The binder covers a patch of helices and loops on a D-alanyl-D-alanine dipeptidase from Fictibacillus, where acidic and amide side chains lie beside aliphatic and aromatic ones. Every structure and change in binding described here is computed rather than measured.

Target sequence: MSEMHNLDSNTPSAPQQEPLISLTGVSLRVEVYPFYYHNHLPGSENDCFLRNGTVEKLINAAEQLPPGLKLVVLDGWRSYETQLAIYETIKKDLEDQQLTPEEMQIEISKYVAIPTRDLMKPSPHLTGGAVDLTLANDQGWIDMGTGFDDFTEKAQLEWYERKASLSPQEKTIRDYRRLLRQVMENAGFVSNSEEWWHYDYGNKRWANATGGSILYYGIER

Starting minibinder, 64 residues: MERMLEMLEKMRRMLRILRRRMRNSPPGGNSEDMEELREAYEILLALYKRMKEEYREAKEEERQ

Backbone model:
Amino acid sequence: MSEMHNLDSNTPSAPQQEPLISLTGVSLRVEVYPFYYHNHLPGSENDCFLRNGTVEKLINAAEQLPPGLKLVVLDGWRSYETQLAIYETIKKDLEDQQLTPEEMQIEISKYVAIPTRDLMKPSPHLTGGAVDLTLANDQGWIDMGTGFDDFTEKAQLEWYERKASLSPQEKTIRDYRRLLRQVMENAGFVSNSEEWWHYDYGNKRWANATGGSILYYGIER
Amino acid sequence: MERMLEMLEKMRRMLRILRRRMRNSPPGGNSEDMEELREAYEILLALYKRMKEEYREAKEEERQ
Repeated sequence: MSEMHNLDSNTPSAPQQEPLISLTGVSLRVEVYPFYYHNHLPGSENDCFLRNGTVEKLINAAEQLPPGLKLVVLDGWRSYETQLAIYETIKKDLEDQQLTPEEMQIEISKYVAIPTRDLMKPSPHLTGGAVDLTLANDQGWIDMGTGFDDFTEKAQLEWYERKASLSPQEKTIRDYRRLLRQVMENAGFVSNSEEWWHYDYGNKRWANATGGSILYYGIER
Repeated sequence: MERMLEMLEKMRRMLRILRRRMRNSPPGGNSEDMEELREAYEILLALYKRMKEEYREAKEEERQ
């Protein structure tokens, strides 16, 4: 395959030239559950994809987990069609709230990035550097306090850090969120304060948080 | 003002959650449960619109 031969050559690939790589089978510590495919959204596939450099960092994060745990990737690269379907679902949920166009844009942005085909100004998942994931053990997915794509205030990354008193179950949830964050950040990702499941590498969100340069603009699949 | 804004934000989130539940309800067994959910949504929406107007009025008075 030409992409594999380019990666093996003496000429290193620029980050934006990195291909999208299927996450199926990349590691015994990484499982794939394509959430939007299982929820029948248009433009979704029965697999998840990330830029090659992001895949390497994801594998490194998974290797840091205690024995018996693995990452479950719920979404990676996201097509324009799937992004638009999510956007229109959220917009429909908000239509009764009597928002001006400006207020609607602000409110929607709390839940979903504006879909775009502009590869120079991509939504985070269009870059192949954004990943949504959770933890699992041999009995299933770990309780992280909310489900994926559940935009209550409890989905905020630090909800259980700020709460004054925690039950034993809530302490366990907090500790698993800390573990996910630790392994992902140690591998070079940046967290999202609004979404415990979302991590970025190489895209605009990552560059802004680290003070670095954007590695990944948008890519078509 | 800050407390009113925080309450409005919570109401918006709750309204979206209720809309999501109405959208995702299981087929076949949901007519009375769906009606209760719809009624809860409409009540919260009315309260939200009322609080939104009160916030706008309070904000105008603060500028004066």

The starting design has no reliable bound pose. Each new design carries mutations in the binder and is compared with the parent, the best design so far.

## Design 1

With R12Q and K49S, predicted binding deteriorates. Each mutation removes a positive charge, from helix 1 and helix 2 respectively. Neither variant nor parent docks convincingly, so no contact explains the decline.

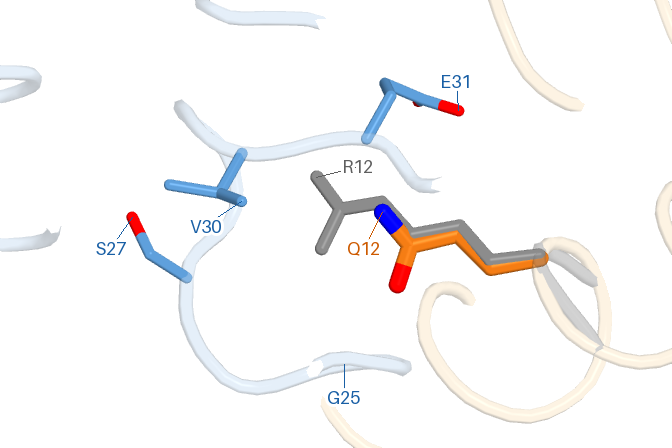
R12Q near target G25, S27, V30 and E31, with the old binder laid onto the new pose (old side chain gray, new orange, target blue). Dashes in these pictures mark polar contacts in a single prediction; some don't hold up in repeat predictions, and the text doesn't count them.

## Design 2

R13N with R20Q is predicted to bind far more tightly, and becomes the parent. A credible pose emerges: on helix 1, N13 grazes target Y111 and Q20 hydrogen-bonds to target D150. Both swap a long cation for a neutral amide, but their contributions cannot be separated.

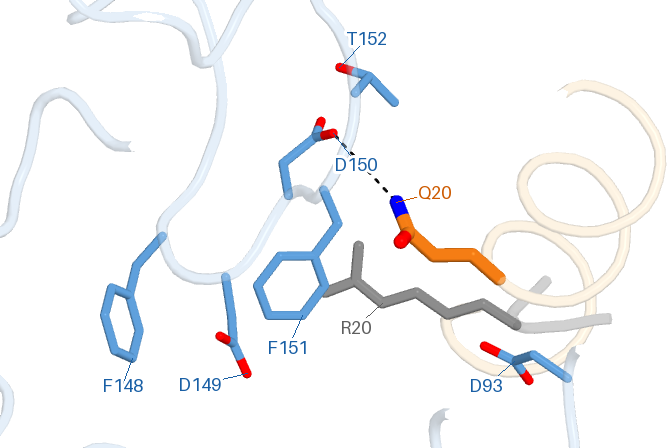
R20Q with target D93 and F148 to T152.

## Design 3

After L45P and Y48Q, predicted affinity is far lower. In the parent's helix 2, L45 rests against target D96, while Y48 lies against target Q97 and hydrogen-bonds to its backbone. The variant has no dependable pose. Proline may distort the helix, and glutamine lacks tyrosine's broad ring.

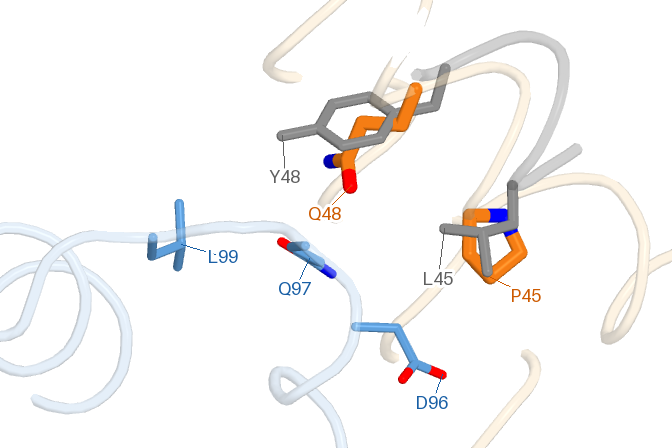
L45P and Y48Q laid onto the parent's pose, with target D96, Q97 and L99.

## Design 4

The R16V, S31V variant is expected to lose much of its affinity. Parent R16 packs against target L94, Y111 and F151, hydrogen-bonding to Y111 and the F151 backbone, whereas S31 makes no lasting contact. The pose becomes uncertain, plausibly because valine is too short to replace R16.

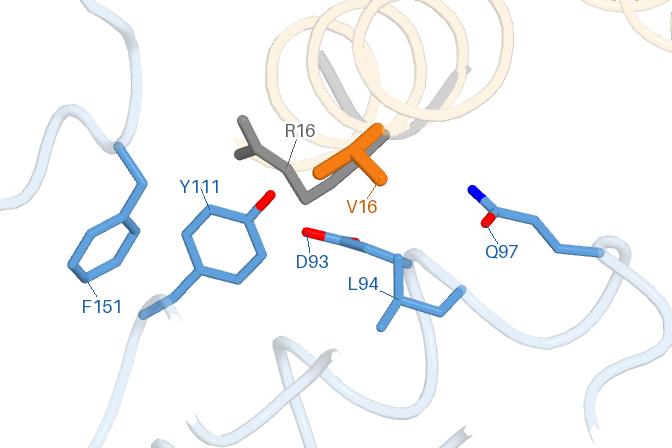
R16V laid onto the parent's pose, with target D93, L94, Q97, Y111 and F151.

## Design 5

With R12L and R16A, modelled binding deteriorates sharply. Parent R12 forms a salt bridge with target E107, and meets target Q97 through packing and a backbone hydrogen bond. Leucine cannot pair with a carboxylate and alanine offers little to pack, either of which might explain why no convincing pose remains.

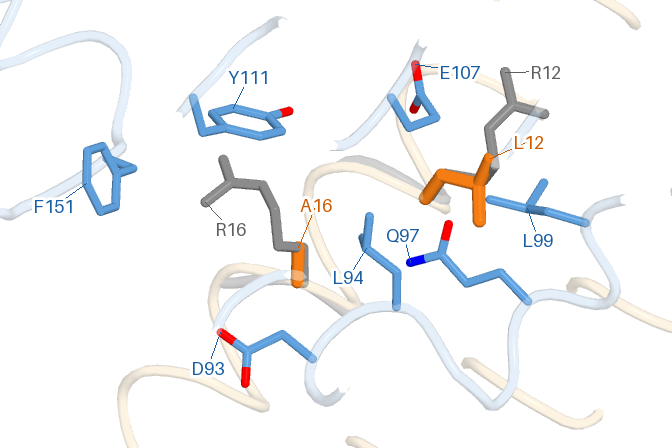
R12L and R16A laid onto the parent's pose, with target residues including L94, Q97, E107 and Y111.

## Design 6

R16W with Y48L is predicted to bind far more loosely, and its placement is unreliable. Tryptophan may be too bulky for the space R16 occupies, but leucine also removes the hydroxyl and ring that Y48 presents to target Q97.

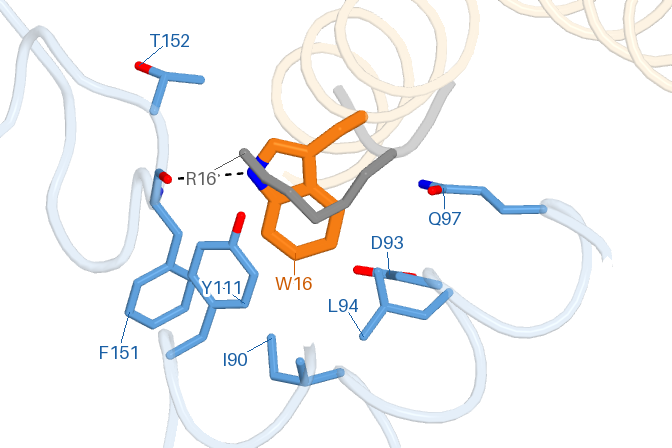
R16W with target residues including I90, L94, Y111 and F151.

## Design 7

After R12S and Y48D, computed affinity is much lower, with no trustworthy pose. Both shorten residues that touch target Q97. Serine also gives up the charge that pairs with target E107, and aspartate brings a negative charge toward an already acidic surface.

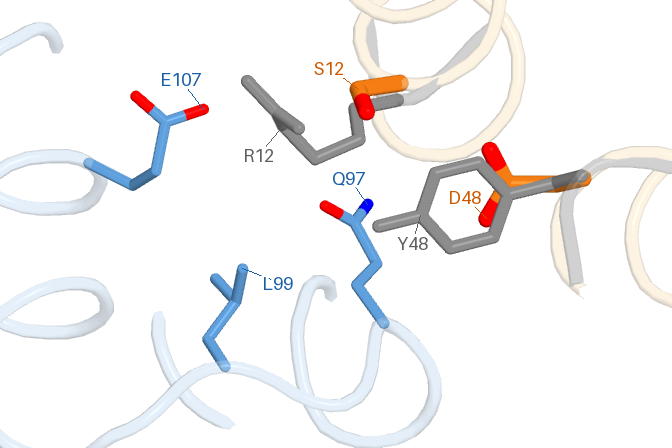
R12S and Y48D laid onto the parent's pose, with target Q97, L99 and E107.

## Design 8

The R16K, Q20H variant is predicted to lose considerable affinity, and no longer docks reliably. Lysine keeps the charge of R16 but lacks its flat guanidinium group, so charge alone may not suffice there. Histidine may also fail to reproduce the hydrogen bond from Q20 to target D150.

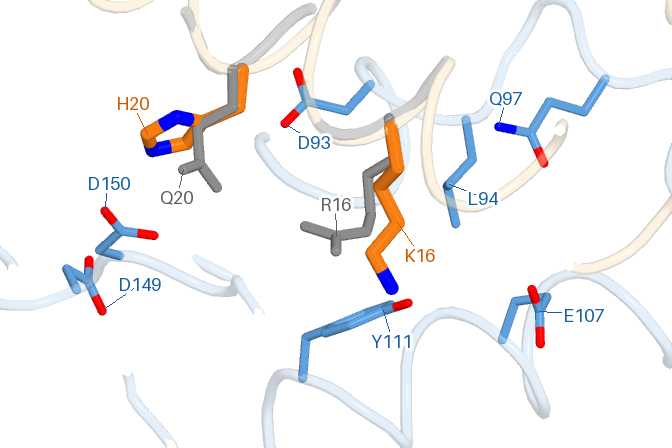
R16K and Q20H laid onto the parent's pose, with target residues including L94, Y111 and D150.

## Design 9

With R12Y and K49E, predicted binding deteriorates greatly. Tyrosine cannot form the salt bridge to target E107, and glutamate reverses the charge of a residue that lies against target Q98. Lowering the binder's positive charge may be what unsettles the pose.

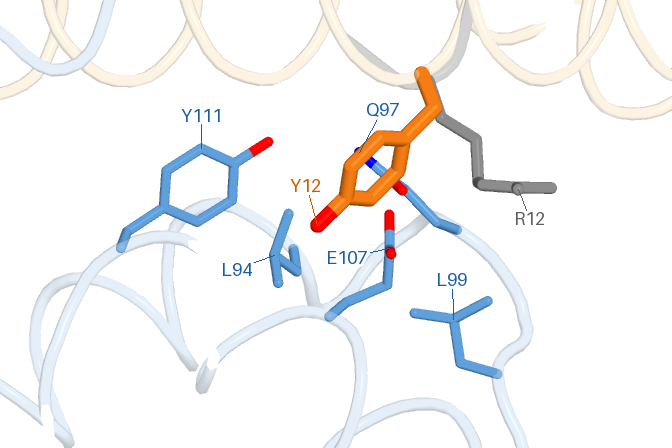
R12Y laid onto the parent's pose, with target L94, Q97, L99, E107 and Y111.

## Design 10

R16F with K52L is predicted to bind more tightly, and becomes the parent. F16 gives up arginine's hydrogen bonds but keeps its packing against target L94, Y111 and F151, and adds target I90 and D93. A flat ring of moderate size seems to suit this largely hydrophobic pocket. L52 only brushes target Q97 and Q98, whose backbones K52 hydrogen-bonds to in design 2.

Elsewhere, binder R56 gains a hydrogen bond to the target Q98 backbone and a salt bridge with target E103, and R12 now packs against target E107. Binder R19 loses its bonds to target K92 and E95, and Q20 its bond to target D150. The gain therefore cannot be assigned to F16 alone.

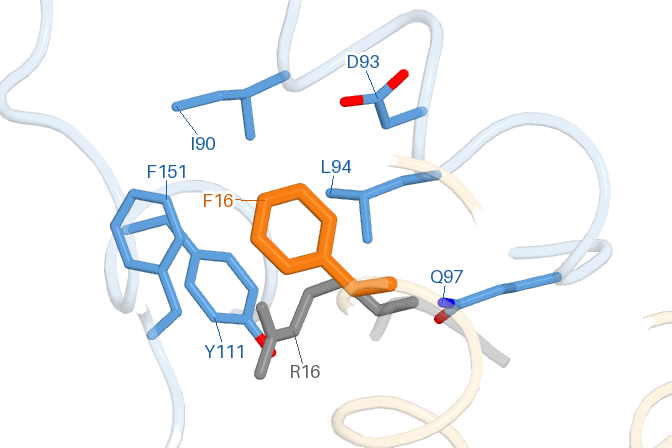
R16F with target I90, D93, L94, Q97, Y111 and F151.

## Design 11

After I17Y and E57A, predicted affinity is about the same, and the parent stands. Tyrosine rests on target T152 just as isoleucine does, and position 57 has no stable contact either way. A new hydrogen bond from binder N13 to target K110 brings no evident benefit.

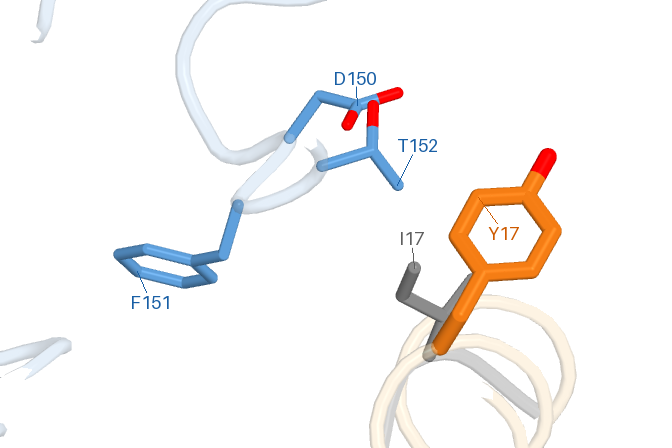
I17Y with target D150, F151 and T152.

## Design 12

The N13V, K49H variant is expected to keep roughly the parent's affinity, and is not retained. Valine loses the hydrogen bonds that N13 makes in this parent to target Y111 and the F151 backbone. H49 still packs against target Q98 and adds a hydrogen bond to the target D96 backbone. These effects may cancel, or both may be small.

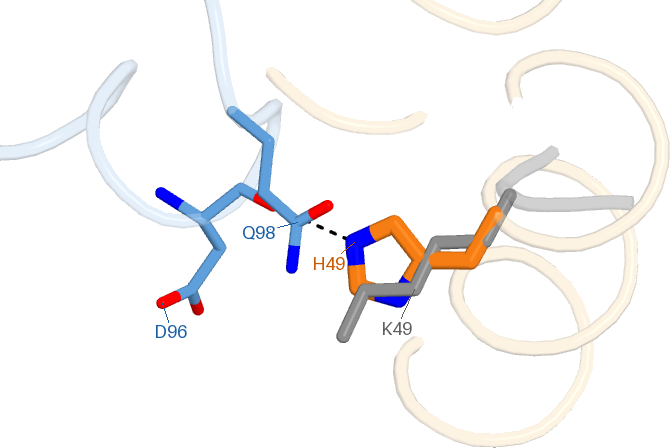
K49H with target D96 and Q98.

## Design 13

With N13R and R19K, predicted binding improves, giving a new parent. R13, the starting residue restored, keeps the hydrogen bond to the target F151 backbone but loses the one to target Y111. Like R19, K19 packs against target D93 and forms a salt bridge with target D96. The contacts do not explain the gain, although added positive charge may suit the acidic surroundings.

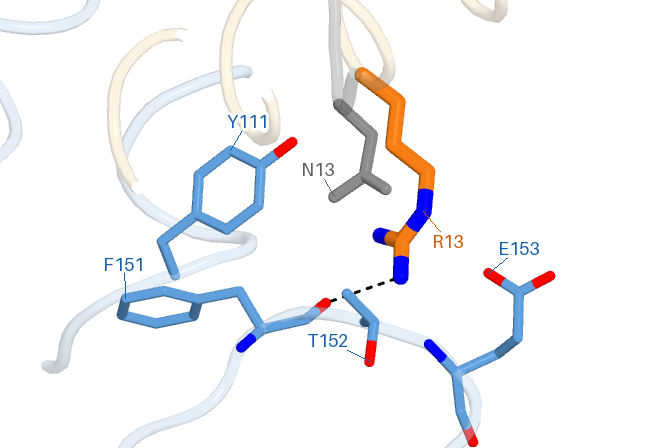
N13R with target Y111, F151, T152 and E153.

## Design 14

Q20R with P27F is probably indistinguishable from the parent in modelled binding, and is set aside. R20 keeps glutamine's contact with target F151, packs against target D93, and forms salt bridges with target D93 and D149. Such exposed ion pairs may barely repay the cost of shedding water. Loop position 27 stays out of steady contact.

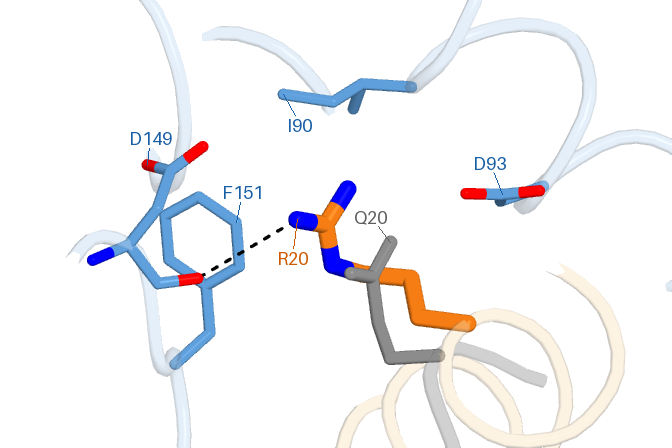
Q20R with target I90, D93, D149 and F151.

## Design 15

After L47E and E60A, computed affinity is essentially unchanged, and the parent is kept. Neither helix 2 position engages the target steadily before or after, which probably explains the tolerance.

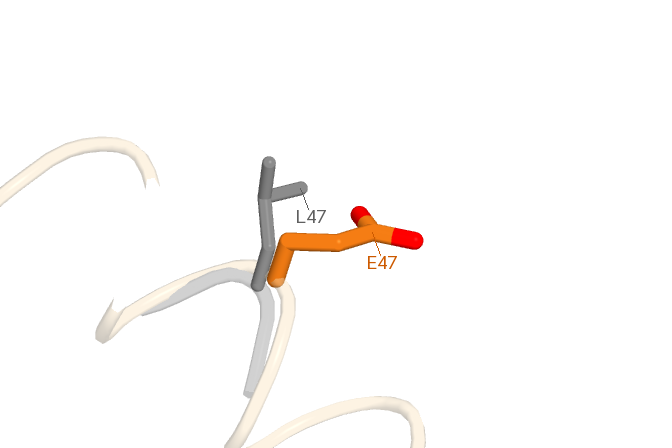
L47E, with no target residue close enough to draw.

## Design 16

The Q20R, P26K variant is predicted to keep about the same affinity, and is not adopted. R20 again packs against target D93 and F151 and pairs with D93, while loop position 26 makes no lasting contact. Arginines at both 13 and 20 are thus tolerated here, suggesting that the benefit of replacing them in design 2 depends on the surrounding sequence.

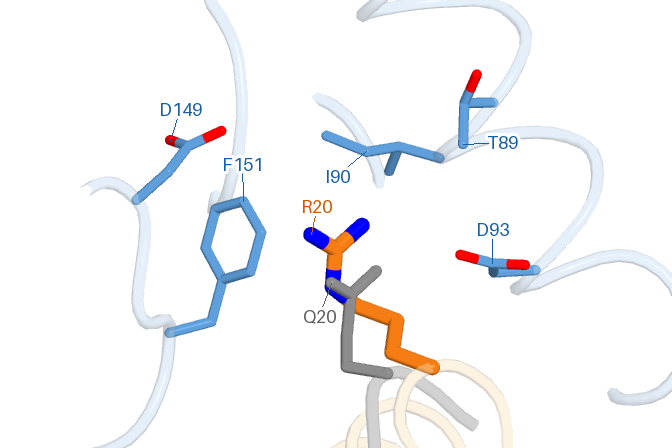
Q20R with target T89, I90, D93, D149 and F151.

## The resulting interface

Design 13 is the best overall. It differs from the start by R16F, R19K, R20Q and K52L, has a confidently modelled interface, and is predicted to bind far better.

Its sequence: MERMLEMLEKMRRMLFILKQRMRNSPPGGNSEDMEELREAYEILLALYKRMLEEYREAKEEERQ

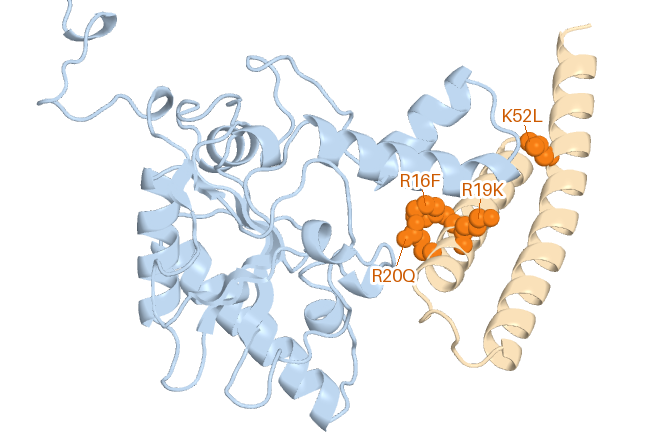
The final complex, with the target pale blue, the binder pale orange and side chains that differ from the start as orange spheres.

The predictions favor a phenylalanine at binder position 16, seated among target I90, L94, Y111 and F151, with cations nearby to meet the target's carboxylates: R12 beside E107, K19 with D96, R23 with D93 and R56 with E103. On helix 2, the favored design sets Y41 and L45 against target D96, Y48 against target Q97, and K49 against target Q98. Binder positions 13, 17 and 20 line target F151 and T152 and accept more than one kind of side chain, while 26, 27, 47, 57 and 60 tolerate the substitutions tried.

The predictions disfavor replacing R12 or Y48, putting small residues, lysine or tryptophan at 16, and placing proline at 45 or acids at 48 and 49. Each of these warnings rests on paired mutations, so the cost of any single one remains an inference.